Mutating a minibinder against SsrA-binding protein

The target is the bacterial SsrA-binding protein.

Target sequence: MAAKRGKTAPKDAAGVKIVARNKEASRRWEVLETYEAGLVLTGTEVKALREGNVQISDAYAIVKDGGAYLLNLHIGPYKAAGPHLQHEPTRTRKLLLHRRELERLLGKVQQKGLSLVPLDVHFRRGWAKVTLGLCRGKHKQDRREDLKRRQADREMARYLKR

Starting binder: SLFDEDQKFETEEELEEVAEKAYIELMEMYQDLLENESGEEALDKLYKLYERMDQFFEDRFEEFERERRQ

This is the structural model for those sequences.
Amino acid sequence: MAAKRGKTAPKDAAGVKIVARNKEASRRWEVLETYEAGLVLTGTEVKALREGNVQISDAYAIVKDGGAYLLNLHIGPYKAAGPHLQHEPTRTRKLLLHRRELERLLGKVQQKGLSLVPLDVHFRRGWAKVTLGLCRGKHKQDRREDLKRRQADREMARYLKR
Amino acid sequence: SLFDEDQKFETEEELEEVAEKAYIELMEMYQDLLENESGEEALDKLYKLYERMDQFFEDRFEEFERERRQ
Repeated sequence: MAAKRGKTAPKDAAGVKIVARNKEASRRWEVLETYEAGLVLTGTEVKALREGNVQISDAYAIVKDGGAYLLNLHIGPYKAAGPHLQHEPTRTRKLLLHRRELERLLGKVQQKGLSLVPLDVHFRRGWAKVTLGLCRGKHKQDRREDLKRRQADREMARYLKR
Repeated sequence: SLFDEDQKFETEEELEEVAEKAYIELMEMYQDLLENESGEEALDKLYKLYERMDQFFEDRFEEFERERRQ
């Protein structure tokens, strides 16, 4: 029963409205498995996302401390709120997954060369969701660049906790 | 309470509006717990509520889809 929601979401257009697709994913990534996750947003982020003000191509997900997080997802400003009331466009966002799925992903992501890549952002019946791909880089250079980014992000997270 | 599991909906549009509002309220609760660095137990309870509501709304939407097929 893998990915009953994420694997077939584009196949059943009823109730699913795709806001952004990761167009670089097919070039860079071999998708091994897919998972659908909830996405924790603020009110202004939901509104901006409905307007399509989102950039997904540089985003990636990590699993740590029993949770999943989406990094580098850019959700632009919501026009009506003005610039001082805006959310931080690329803030780290919590992903919502079943505990069983989190445990499975943690084990697989610890394998060398595997990454969690958001494949799309969509609304399912009005709820914001992300299709996550468990991926392997198609090229040796892409796998090396991904490993370097993960190391840098772990070191940055340690500094932010200080 | 955030939602009534016995609530009935006259139209699909009403269901859509209620589901969207429920999502926003859940997300505000998540933001509050995360900002206050709430413990694992509180987050687990909220996730269980999220899961139940997500399934509840999906089931209600499927009922409208089934009615349209008939």

Every structure and every effect on binding described here is a computer prediction, not a measurement.

Round 1 puts E58F+E65M into the starting binder, the initial incumbent, and is predicted to destabilize the complex. Both glutamates lie on helix 2 and form salt bridges with target R125. In their place, F58 only grazes target R5 and R124, and M65 rests against target A14. Trading charge pairs for modest nonpolar contact probably costs more than it returns.

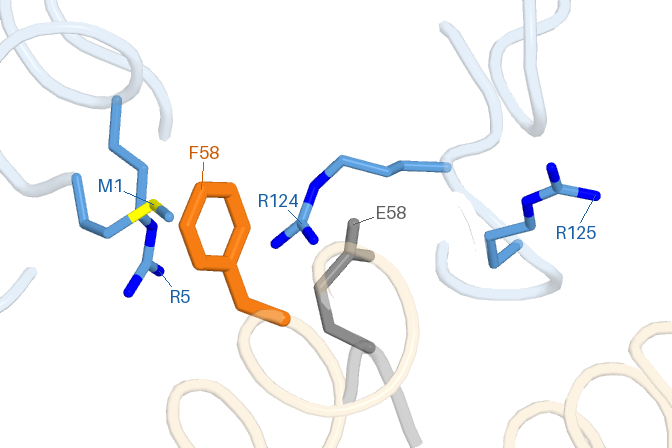
E58F near target M1, R5, R124 and R125, with the old side chain gray, the new one orange and target residues blue. The close-ups each come from a single predicted structure, whose polar contacts are dashed; the text goes by what most predictions agree on, which may be fewer bonds.

Round 2, A19S on helix 1, outperforms in silico and becomes the incumbent. The alanine already makes a backbone hydrogen bond with target W127. Serine keeps it and adds a hydrogen bond to the same tryptophan, so the likely benefit is a polar link that needs very little extra room.

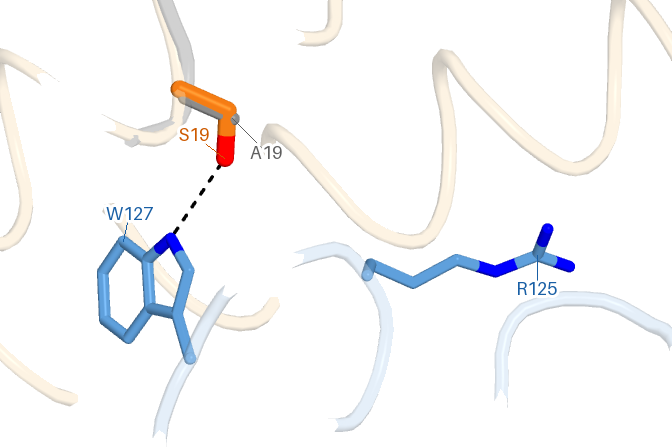
A19S with target R125 and W127.

In round 3, Q31F on helix 1 lowers predicted affinity and is dropped. The glutamine touches target T42, whereas the ring also reaches V40, L41 and R91. Meanwhile, binder Y23 loses its contacts with target V46 and the A128 backbone, and binder L34 leaves target K94. These losses may offset the broader local packing.

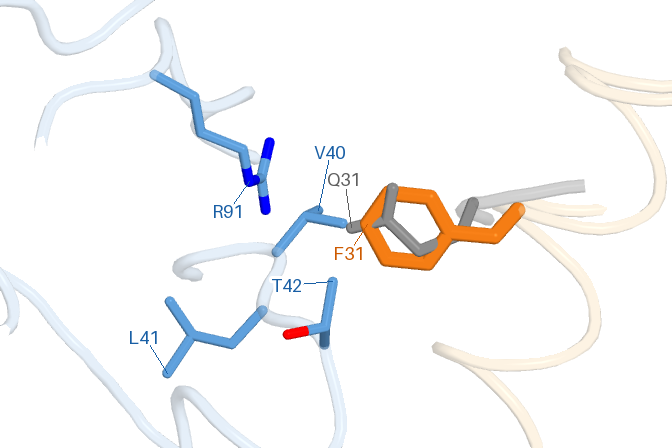
Q31F with target V40, L41, T42 and R91.

Round 4 tries Y47F+E65K, both on helix 2, and the pair is superior by the score, joining S19 in the incumbent. F47 still lies against target L96, L97 and H98, but lacks the tyrosine's hydrogen bond to the H98 backbone. K65 gives up the salt bridge to target R125, which now pairs with binder D54 and forms backbone hydrogen bonds with D54 and S19. That rearrangement may be the benefit, though neither mutation is tested alone.

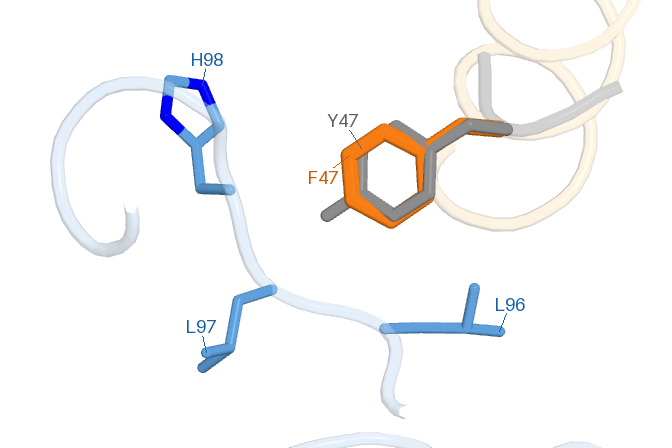
Y47F with target L96, L97 and H98.

F9Y+D54E, in round 5, is predicted to be harmless but no help, so the incumbent stays. Binder position 9, in a loop, has no lasting target contact as either residue. On helix 2, the longer E54 keeps the aspartate's contacts with target W127 and K129 but loses those with R125. That arginine also leaves binder E58 and pairs with E12 and E16, perhaps in compensation.

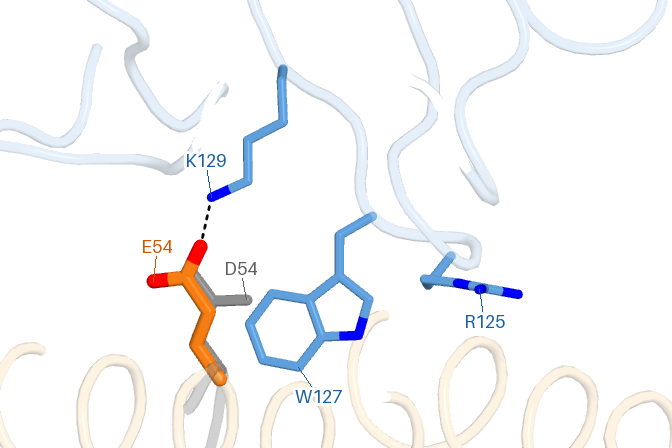
D54E with target R125, W127 and K129.

Round 6, E20H+E51F, leaves predicted affinity about unchanged and is not kept. On helix 1, H20 replaces a salt bridge to target R50 with a hydrogen bond, and also engages G126. On helix 2, E51 only brushes target H98, while F51 covers L96, L97 and H98. Binder F47 loses L97 and H98, however, so the new ring seems mostly to take over its neighbor's work.

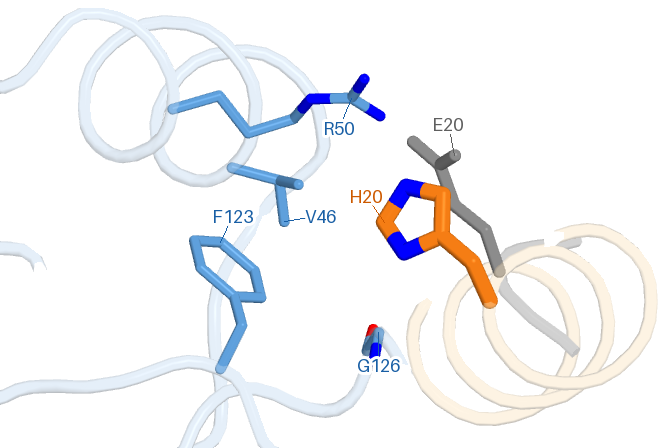
E20H with target V46, R50, F123 and G126.

E58L underperforms in silico in round 7 and is discarded. Leucine cannot keep the salt bridge to target R125 and finds no stable replacement contact. Binder D54 and F57 lose the arginine too. This single mutation suggests that E58 helps hold R125 where its neighbors can use it.

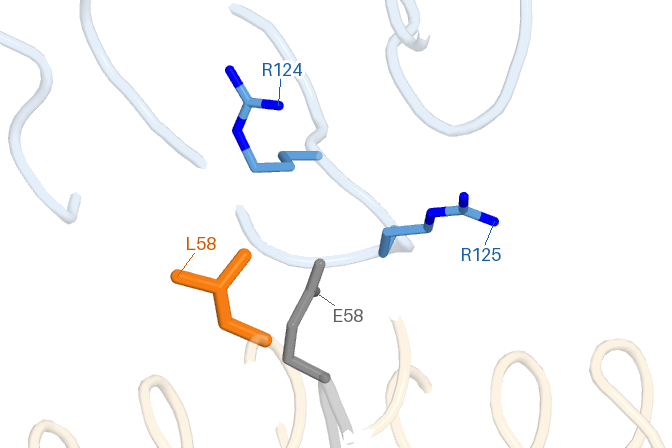
E58L with target R124 and R125.

Round 8, Y50M on helix 2, is predicted to be harmful and is not adopted. The tyrosine lies against target L96 and W127 and hydrogen-bonds to K129. Methionine touches V40 and L96 but loses the other partners, and the binder shifts on the target. A flexible chain is apparently a poor substitute for a rigid ring with a polar tip.

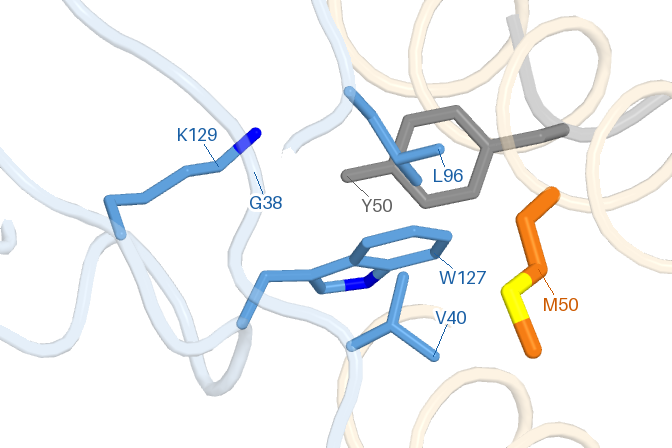
Y50M with target G38, V40, L96, W127 and K129.

With Q31E+D54Q in round 9, predicted affinity decreases and the incumbent stands. E31 keeps target T42 and gains V40 and a salt bridge to R91. Neutral Q54 still touches target W127, but loses R125 and has only a hydrogen bond to K129 where aspartate had a salt bridge. The lost charge is a plausible cause, though the mutations are not separated.

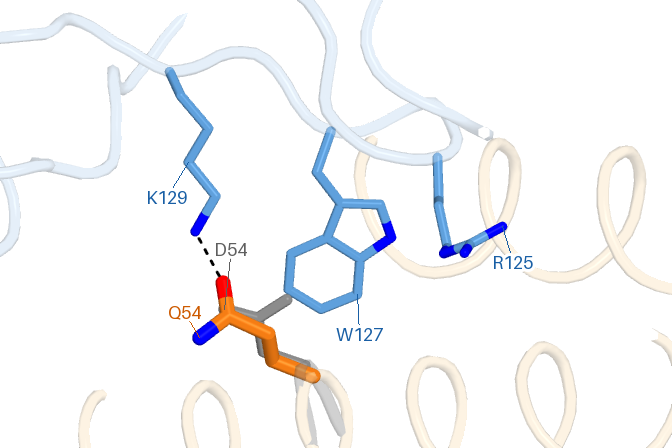
D54Q with target R125, W127 and K129.

Round 10, Y23E+E58F, is far inferior by the score and is rejected. The variant cannot be placed reliably on the target, so only the old contacts inform us. On helix 1, Y23 sits against target W127 and A128 and hydrogen-bonds to the L39 backbone. Glutamate would put charge where that ring was, while E58F removes an acidic partner of target R125.

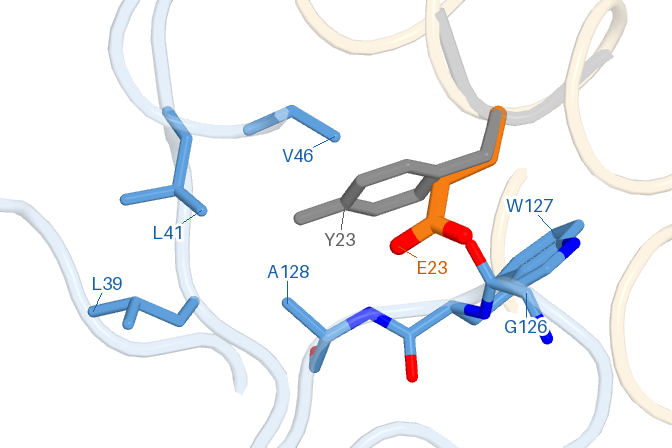
Y23E, laid onto the incumbent's pose, with target L39, L41, V46, G126, W127 and A128.

In round 11, Y30K+E58K is predicted to destabilize the complex greatly and is set aside. The modelled binding position is again uncertain. Y30, on helix 1, normally covers the nonpolar target residues V40 and L96. Lysine would bring charge to that patch, and K58 could repel target R125. Either change may be responsible.

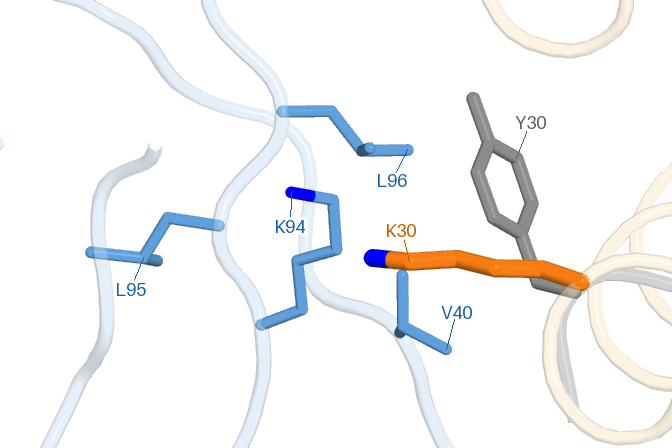
Y30K, laid onto the incumbent's pose, with target V40, K94, L95 and L96.

I24R+E58F underperforms by a wide margin in silico in round 12, leaving the incumbent in place. No dependable binding geometry emerges. Arginine replaces a helix 1 isoleucine that lies against target V46, and the E58 salt bridge is again removed. Because rounds 10 to 12 all change E58, they cannot show what their other mutations do alone.

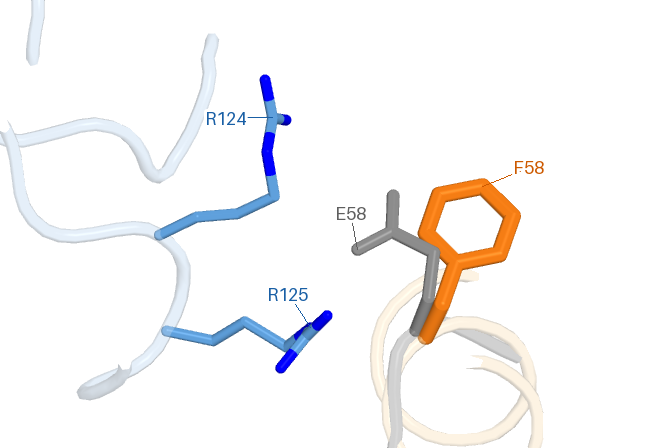
E58F, laid onto the incumbent's pose, with target R124 and R125.

Round 13, Q31F+M53A, is predicted to stabilize the complex, and both mutations enter the incumbent. F31 again extends from target T42 to V40, L41 and R91, while the small A53 on helix 2 retains methionine's contact with target W127. Q31F was unfavorable in round 3, so context seems to matter. M53A may let the helices settle differently, but Y47F+E65K is also present now, and the contacts do not resolve the cause.

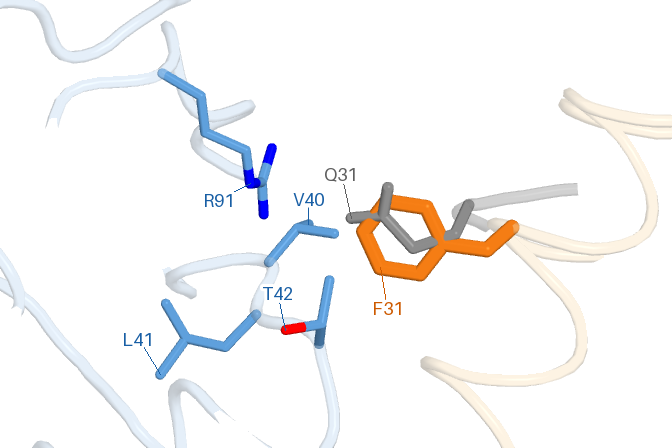
Q31F with target V40, L41, T42 and R91.

Round 14 tests D54E, and predicted affinity decreases sharply, so aspartate stays. Glutamate keeps target W127 and K129 but loses R125, as do binder S19 and F57, while binder E12 picks it up. The shorter acid seems to fit this network better. Yet the same mutation was tolerated alongside F9Y in round 5, so its cost appears to depend on the surrounding sequence.

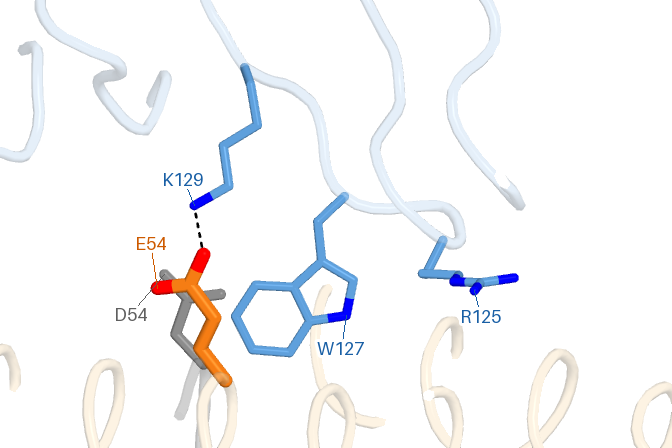
D54E with target R125, W127 and K129.

M27A+L46W, in round 15, scores about level with the incumbent and is not carried forward. Shortening M27 on helix 1 reduces its packing against target V40 to a light touch on V40 and L41. On helix 2, W46 reaches target L96, where leucine had no persistent target contact. The added bulk may make up for the bulk removed.

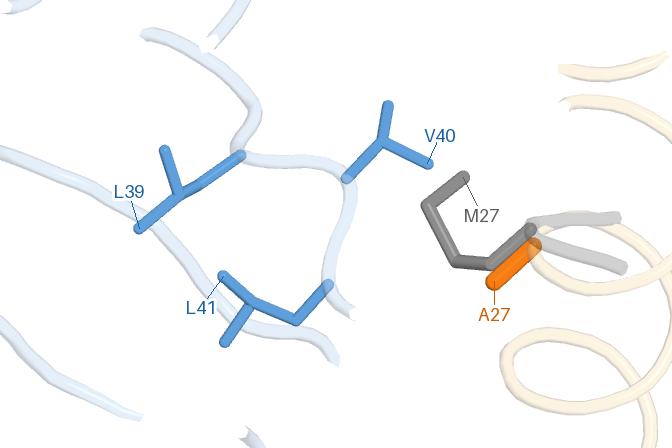
M27A with target L39, V40 and L41.

Round 16, M27A+K65D, is predicted to be very harmful, and the incumbent is retained. A27 again only skims target V40 and L41. Unlike the lysine, D65 forms a salt bridge with target R125, but binder D54 and F57 lose that arginine and the binder moves. An acid here may draw R125 away from better partners, consistent with round 4, although M27A now also lacks any support from W46.

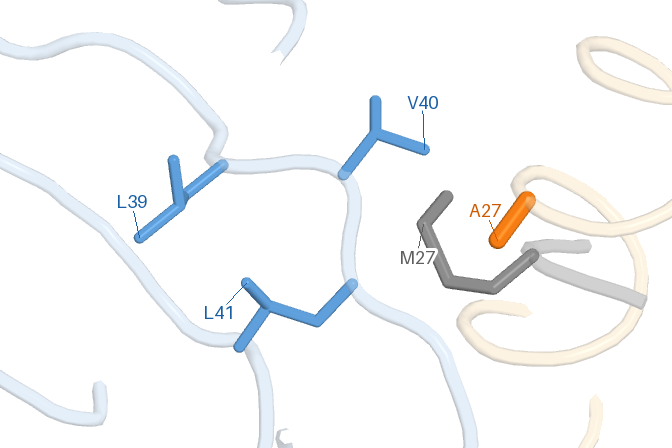
M27A with target L39, V40 and L41.

The best design comes from round 13 and carries A19S+Q31F+Y47F+M53A+E65K. It far outperforms the start in silico, and its interface is predicted with confidence.

Final binder: SLFDEDQKFETEEELEEVSEKAYIELMEMYFDLLENESGEEALDKLFKLYERADQFFEDRFEEFKRERRQ

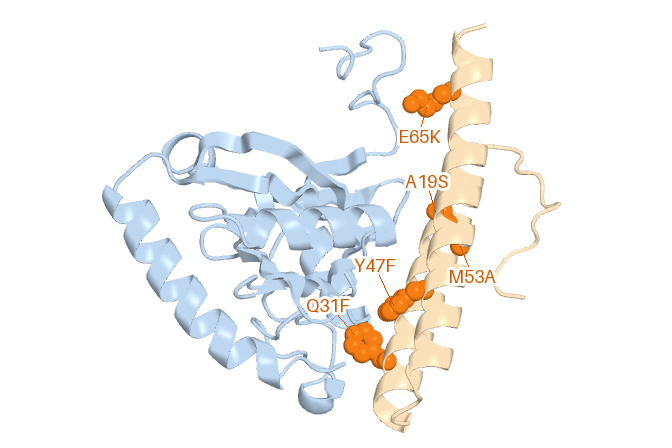
The final complex, with the target pale blue, the binder pale orange and side chains that differ from the start as orange spheres.

The predictions favor a binder organized around target R125 and W127. Aspartate at binder position 54 pairs with R125 and K129, glutamate at 58 also holds R125, and serine at 19 hydrogen-bonds to W127 and the R125 backbone. Binder Y23, L26, Y50, A53 and F57 surround the tryptophan, with tyrosine preferred to methionine at 50.

The target patch around V40 and L96 appears to want nonpolar or aromatic cover, supplied by binder M27, Y30, F47 and Y50. Phenylalanine at 31 extends that cover but is favored only in the later background with A53. Positions 20 and 51, facing target R50 and H98, look more permissive.

The predictions argue against removing the acid at binder position 58 or lengthening the one at 54. More tentatively, since these changes come only in pairs, they disfavor neutralizing 54, putting charge at 23, 24 or 30, and placing an acid at 65 that could compete for target R125.